Scientist: The target is a DJ-1/PfpI domain-containing protein from Lactobacillaceae, with this sequence: MEQIPADCELLILIGGNSWQIKNSVLKQLLQDRLKNNKFVGAICGAVDYLAKNGLLTNFKHTGNAQYLWKDFDQYQNKSDFLEEQTVRDHNLVTANGTAPLEFTKQVLKMIKFKNSEQIDKDIYLYEFGFYQYCQKYGNPYA

The starting nanobody, numbered sequentially like the target, is: DVQLVESGGGLVQPGGSLRLSCAASESDFEFYWWAWYRQGPGEQRELVAVILNDGRTYYADSVKGRFTISRDNAKNMVYLLMSNLRPEDTAVYYCNRLLGGPWGQGTQVTVSS

Here is the predicted structure of the unmutated complex.
């Protein structure tokens, strides 16, 4: 997991089976962060962790599949699940594990890393490659 | 790559104290959040304490009030001061960036009469 420097105040959570560890400290930290409007991004199994611990409450969200959360007693806002590659609601971006580029785009827009148009161009480059980018936008390194 | 060297473990009586140290080979040490974990025999690794880059700390309920995490950004060091130790604190202790890896060798803490 990569942390962005502190002046950005962004926490990125990338999922895997490691999220199954006993982790009441992480739950406390995430609760505090979300309550204080600090930026959080979660993708794949990390969203499963948020759902399991009731941390998606009051947020529109997505994830790998909602049916995986049927036994999560603390997941109470099922109607807020959107079947999209990524969902941003205020300070939270969630994403399906198959959508790392869309996740990255939404996170960069959330923190206002660059203007929205430039972020779209940057993501287009990585999605479709250099040659298709140049056909649409010209050489990005000229 | 991050290299992590934990030290300061040992055998201590119940009620005793130990100070664990972690030397991290990390060029951007001051910008990361650091943590101590522990793993008892046959148990899952457990997150014990976290210190943020702004100095805020978080603790597992089982150690709150007895353990203190701290950091020294000039020395790239993370510390865990453990007080009022109990037999159930017996474990191998590891430091890492919060949700990081790879792991160091850890340092064994054994609390026994």
């Amino acid at each position: 997991m990569e942390q962005i420097p502190a002046d950005c105040e962004l926490l990125i959570l990338i999922g895997g089976n490691s999220w199954q560890i006993k982790n009441s400290v992480l739950k406390q930290l995430l609760q505090d962060r979300l309550k204080n409007n600090k930026f959080v991004g979660a993708i794949c199994g990390a969203v499963d962790y948020l759902a399991k611990n009731g941390l998606l409450t009051n947020f529109k969200h997505t994830g790998n599949a909602q049916y995986l959360w049927k036994d999560f007693d603390q997941y109470q806002n099922k109607s807020d699940f959107l079947e999209e590659q990524t969902v941003r609601d205020h300070n939270l971006v969630t994403a399906n594990g198959t959508a790392p580029l869309e996740f990255t785009k939404q996170v960069l827009k959330m923190i206002k890393f660059k203007n929205s148009e430039q972020i779209d161009k940057d993501i287009y480059l990585y999605e479709f490659g250099f040659y298709q980018y140049c056909q649409k936008y010209g050489n990005p390194y000229a | 790559d991050v290299q992590l060297v934990e030290s300061g473990g040992g055998l201590v009586q119940p009620g005793g104290s130990l100070r664990l140290s972690c030397a991290a080979s990390e060029s951007d040490f001051e910008f990361y959040w650091w943590a101590w974990y522990r793993q008892g025999p046959g148990e899952q690794r457990e997150l014990v304490a976290v210190i943020l880059n702004d100095g805020r700390t978080y603790y597992a309920d089982s150690v709150k009030g007895r353990f203190t995490i701290s950091r020294d950004n000039a020395k790239n060091m993370v510390y865990l001061l453990m007080s009022n130790l109990r037999p159930e604190d017996t474990a191998v202790y590891y430091c890492n960036r919060l949700l990081g890896g790879p792991w160091g060798q850890g340092t064994q803490v054994t609390v026994s009469s």

Colleague: Every structure and outcome here is a computed prediction, untested by experiment.

Scientist: How does a mutant combining W33E, N53I, Y59A and L98Q fare?

Colleague: It ranks far lower, with no reliable binding pose, so the start remains the working design. W33 in CDR1 originally rests against target L11 and L29. A charge may suit those leucines poorly, but the mutations' effects can't be separated.

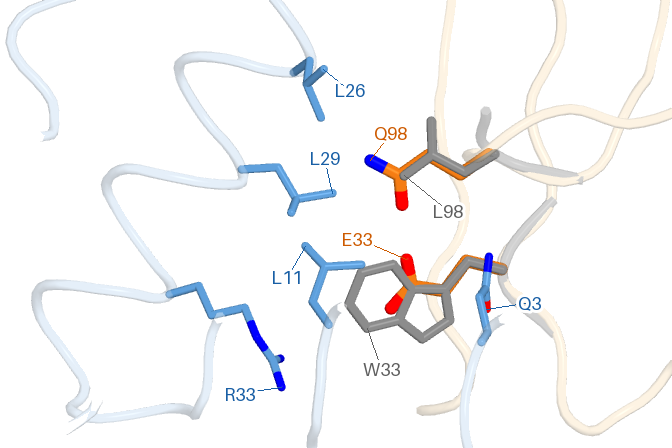
W33E and L98Q overlaid on the earlier pose near target L11, L26 and L29, with old side chains gray, new ones orange and target residues blue. Each close-up shows one of several predicted models, with close polar atoms joined by dashes; only those that persist from model to model count as bonds in the text.

Scientist: What about L52E in CDR2?

Colleague: It is predicted to bind worse. Leucine only grazes target L29, and the glutamate mutant's placement is uncertain. Perhaps the charge is poorly accommodated in these surroundings.

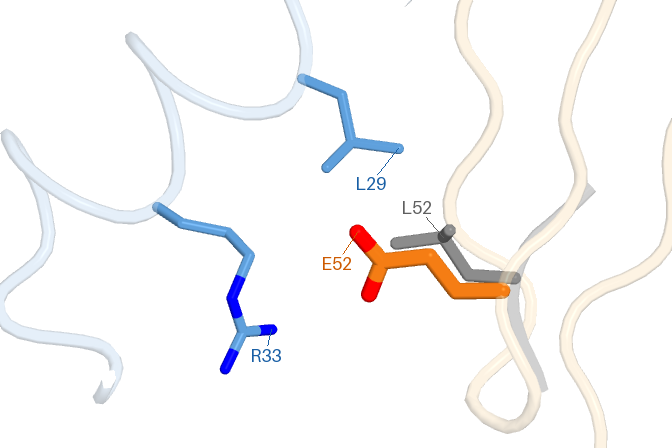
L52E near target L29 and R33.

Scientist: And F31V in CDR1?

Colleague: It is predicted to be neutral and isn't kept. Phenylalanine has no consistent contact, while valine touches target P5 and makes a backbone hydrogen bond with A6, apparently to little effect.

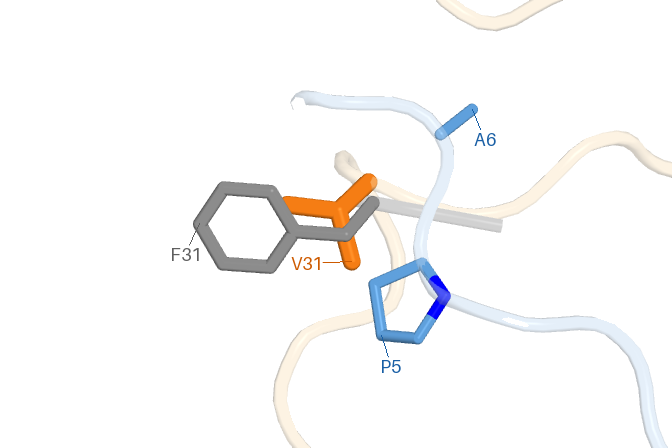
F31V with target P5 and A6.

Scientist: What does L99V do in CDR3?

Colleague: The mutant ranks lower. Leucine lies against target W19, and valine leaves no dependable pose. The shorter side chain may not reach that hydrophobic surface.

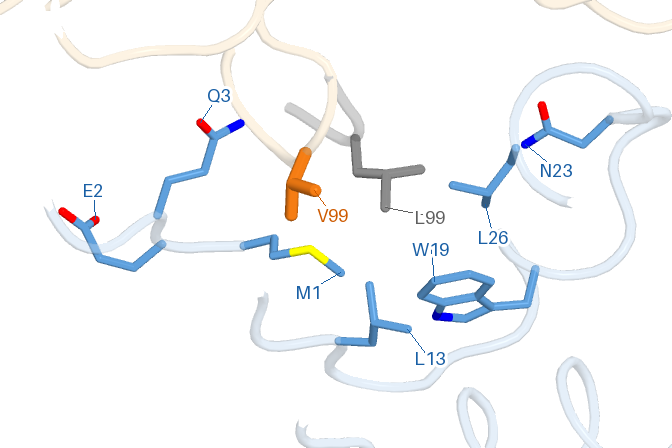
L99V overlaid on the earlier pose near target L13, W19 and L26.

Scientist: And L98S next door?

Colleague: It is predicted to be strongly deleterious, and the pose becomes uncertain. L98 only brushes target L29, which hardly explains so large a loss. It might help shape CDR3.

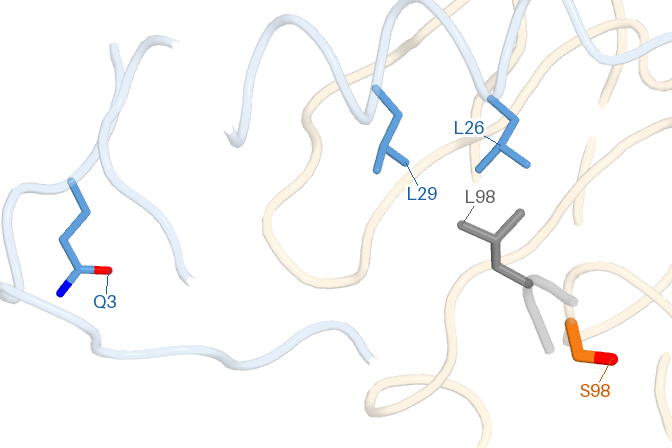
L98S near target Q3, L26 and L29.

Scientist: Suppose CDR2 takes N53S, D54R and Y59F together?

Colleague: That mutant is predicted to bind better and becomes the working design. Positions 53 and 54 previously lack stable contacts. Now S53 grazes target A6 and R54 forms a salt bridge with target E9, while F59 retains the backbone hydrogen bond to target Q28. The framework gains contacts with target I21 and K22, and L99 leaves target W19. A positive charge near E9 plausibly helps, though no mutation is isolated here.

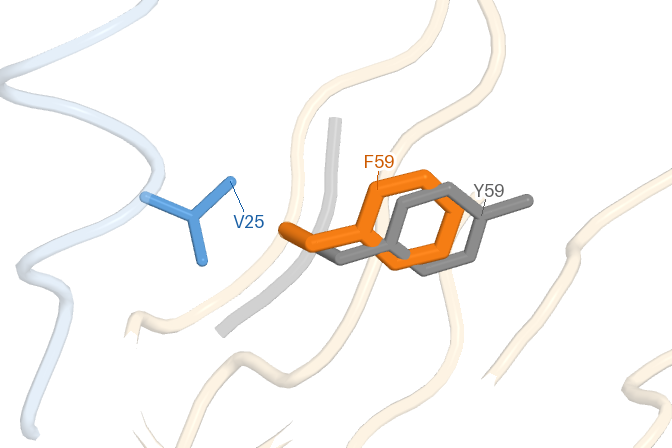
Y59F near target V25.

Scientist: What happens with W33F?

Colleague: It ranks higher and is carried forward. Tryptophan contacts target L11, L29 and R33, whereas phenylalanine sits against E9 and L11. The binder's S53 gains a backbone hydrogen bond to E9, although R54 loses its salt bridge there. The smaller ring may let CDR2 settle more comfortably.

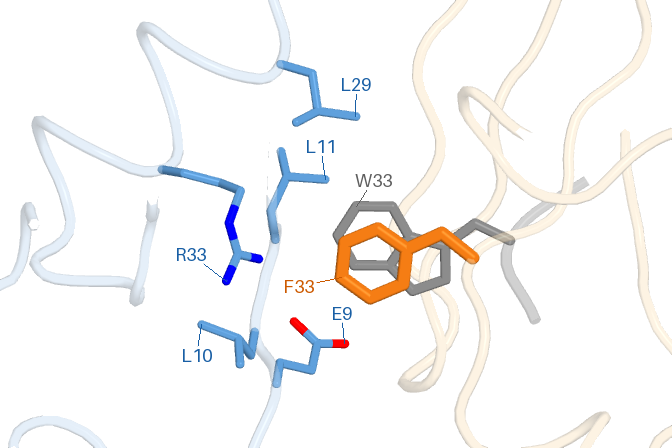
W33F among target E9, L11, L29 and R33.

Scientist: And F33M at that same position?

Colleague: It is predicted to destabilize the complex substantially. Methionine gives up the packing against target E9 and L11, merely skimming D7 and R33. The binder's R54 also loses hydrogen bonds to target D7 and E9. A flat, rigid ring seems to fit better than a flexible chain.

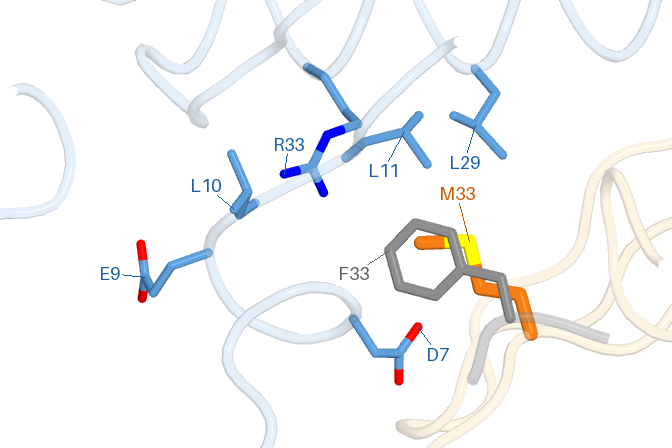
F33M among target D7, E9, L11 and R33.

Scientist: How does Y58F in CDR2 compare?

Colleague: It is predicted to bind worse. Phenylalanine still lies against target L29 and D32, and adds Q28, but lacks the hydroxyl that hydrogen bonds to D32. Framework Q44 also loses its bond to target Q20. The hydroxyl appears useful in this setting.

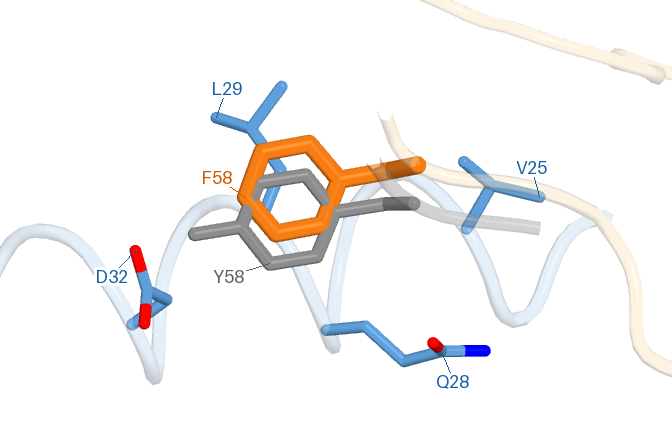
Y58F beside target Q28, L29 and D32.

Scientist: What about L99R?

Colleague: It ranks much lower, without a trustworthy pose. In the working design, L99 rests on target L26. Arginine probably brings too much length and charge to that nonpolar patch.

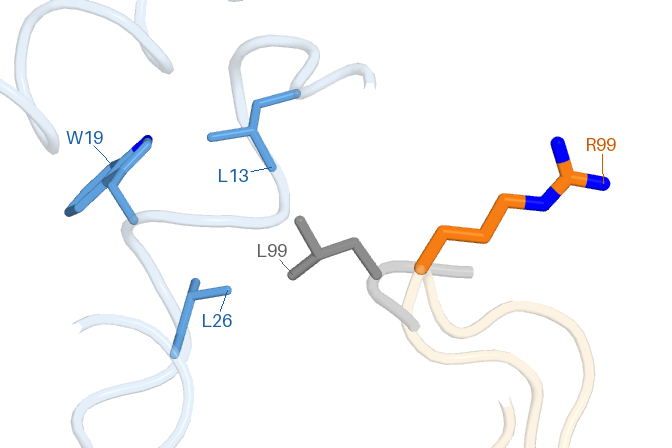
L99R near target L13, W19 and L26.

Scientist: And R56W in CDR2?

Colleague: The prediction is far worse binding, with no convincing placement. Arginine forms a salt bridge with target D32. Tryptophan is bulky and uncharged, so it cannot replace that pairing, which may explain the drop.

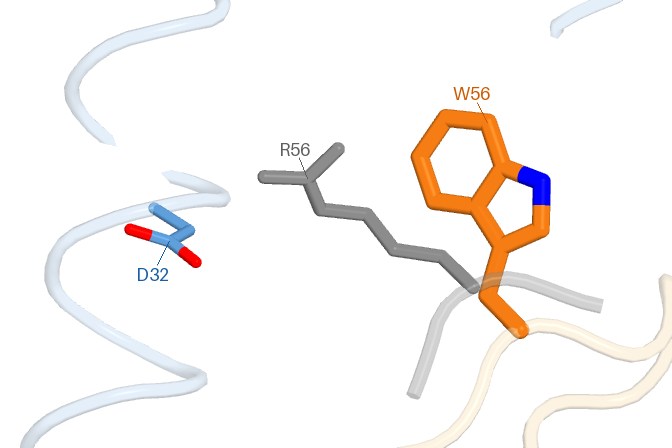
R56W beside target D32.

Scientist: What if F59Y restores the original tyrosine?

Colleague: The ranking is about the same, and F59 stays. The backbone hydrogen bond to target Q28 gives way to glancing contacts with V25 and Q28, and framework K64 loses its bond to Q28. Those bonds seem dispensable, and Y59F probably contributed little earlier.

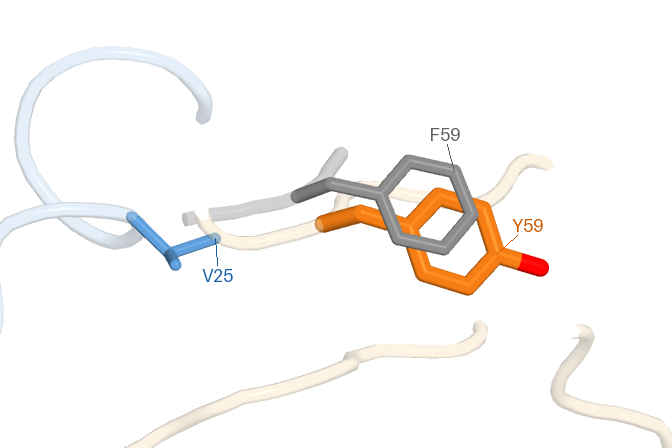
F59Y near target V25.

Scientist: How do L52F, Y58W and F59L do together?

Colleague: They are predicted to be severely deleterious, leaving the pose unresolved. Beforehand, L52 skims target E9, L29 and R33, Y58 contacts L29 and D32, and F59 bonds to Q28. Bigger side chains at 52 and 58 could crowd the interface, but no single mutation can be blamed.

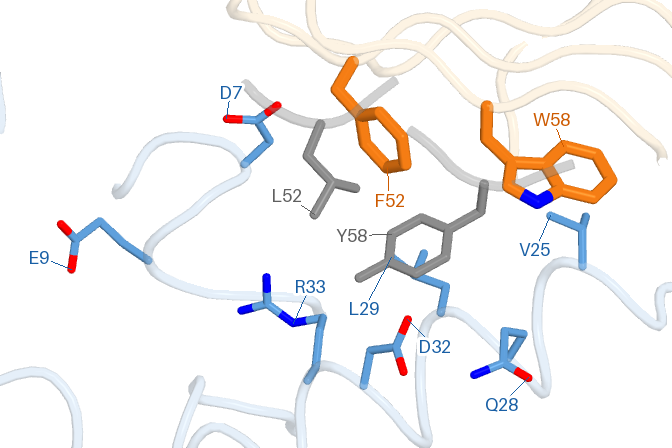
Y58W and L52F near target E9, L29, D32 and R33.

Scientist: And F31H, L52E, R56K and Y58F in one mutant?

Colleague: The set is predicted to stabilize the complex and becomes the working design. Where leucine made only light contact, E52 packs against target L29 and forms salt bridges with R33 and K38, despite the nearby negative charges of E9 and D32. K56 preserves the salt bridge to target D32, though it sits near K38's like charge. F58 loses the hydrogen bond to D32 but covers Q28, L29 and D32. H31, like phenylalanine, has no lasting contact.

L52E and Y58F each ranked lower alone, in earlier designs, so their effects appear to depend on their surroundings. The new charge network may be responsible, but the gain belongs to the whole set.

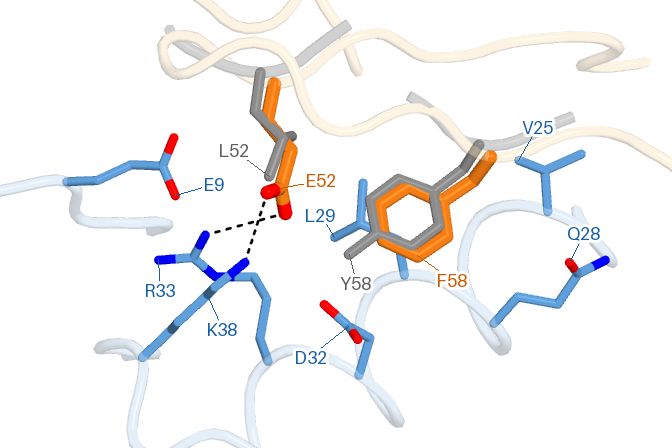
Y58F and L52E among target Q28, L29, D32, R33 and K38.

Scientist: What comes of S53T, R54K and L98M?

Colleague: That mutant ranks lower. T53 keeps a side-chain hydrogen bond to target E9 but loses the backbone one. R54 has a salt bridge to target D7 and hydrogen bonds with D7 and E9, whereas K54 only brushes E9. M98 packs more closely against target L11 and L26, but E52 loses its bridge to target K38. The weakened polar contacts may outweigh the added packing.

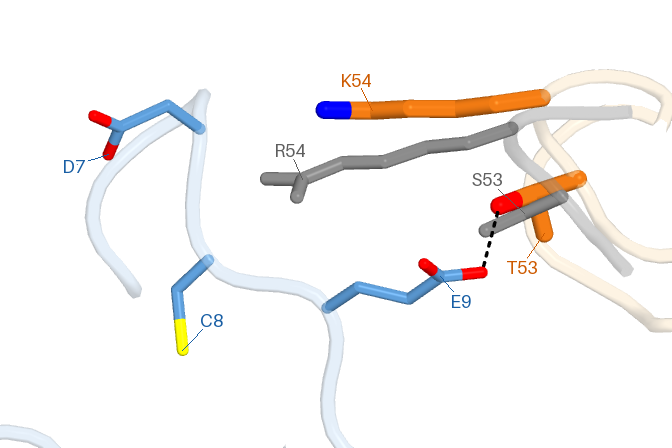
R54K and S53T beside target D7, C8 and E9.

Scientist: And R54D alone?

Colleague: It is predicted to bind worse. Aspartate gains a salt bridge with target K38, but loses arginine's contacts with D7 and E9 and puts a negative charge near E9. That acidic loop likely prefers a positive partner.

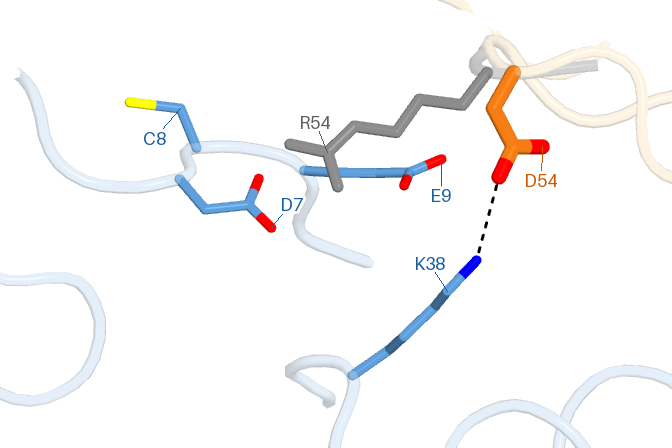
R54D near target D7, E9 and K38.

Scientist: What about R54K alone?

Colleague: It is predicted to be neutral, so R54 stays. Lysine keeps the packing and hydrogen bonds with target D7 and E9, without the salt bridge to D7, which therefore seems optional. This suggests the earlier combination suffered from S53T, L98M or an interplay among its mutations.

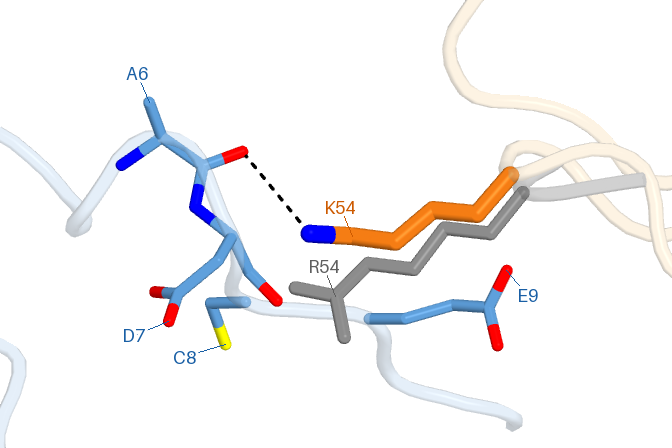
R54K beside target D7, C8 and E9.

Scientist: Which design is best overall?

Colleague: The one carrying F31H, W33F, L52E, N53S, D54R, R56K, Y58F and Y59F. It ranks far above the start, with moderate confidence in its predicted interface: DVQLVESGGGLVQPGGSLRLSCAASESDFEHYFWAWYRQGPGEQRELVAVIESRGKTFFADSVKGRFTISRDNAKNMVYLLMSNLRPEDTAVYYCNRLLGGPWGQGTQVTVSS

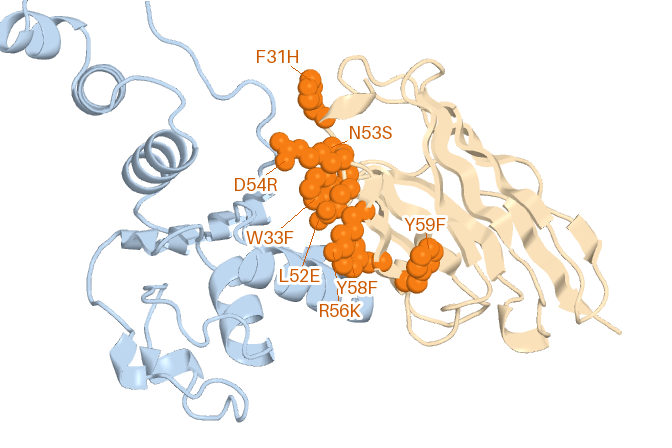
The final complex, with the target pale blue, the binder pale orange and side chains that differ from the start as orange spheres.

Scientist: What does this target want from a binder?

Colleague: The predictions favor nonpolar packing bordered by matched charges. Binder position 33 needs an aromatic ring against target L11 and L29, preferably phenylalanine. Leucines are favored at 98 and 99, the latter against target L26. Framework Y37 and L47, with V50 in CDR2, cover target I21, V25, L26 and L29.

In CDR2, the predictions favor serine at 53 bonding to target E9, arginine or lysine at 54 facing D7 and E9, and a positive residue at 56 for D32. Position 58 carries a ring over target Q28, L29 and D32. Phenylalanine there, and glutamate at 52 facing target R33 and K38, are favored only as part of their combination. Positions 31 and 59 look more tolerant.

The changes to avoid are methionine at 33, aspartate at 54, tryptophan at 56, serine at 98, and valine or arginine at 99.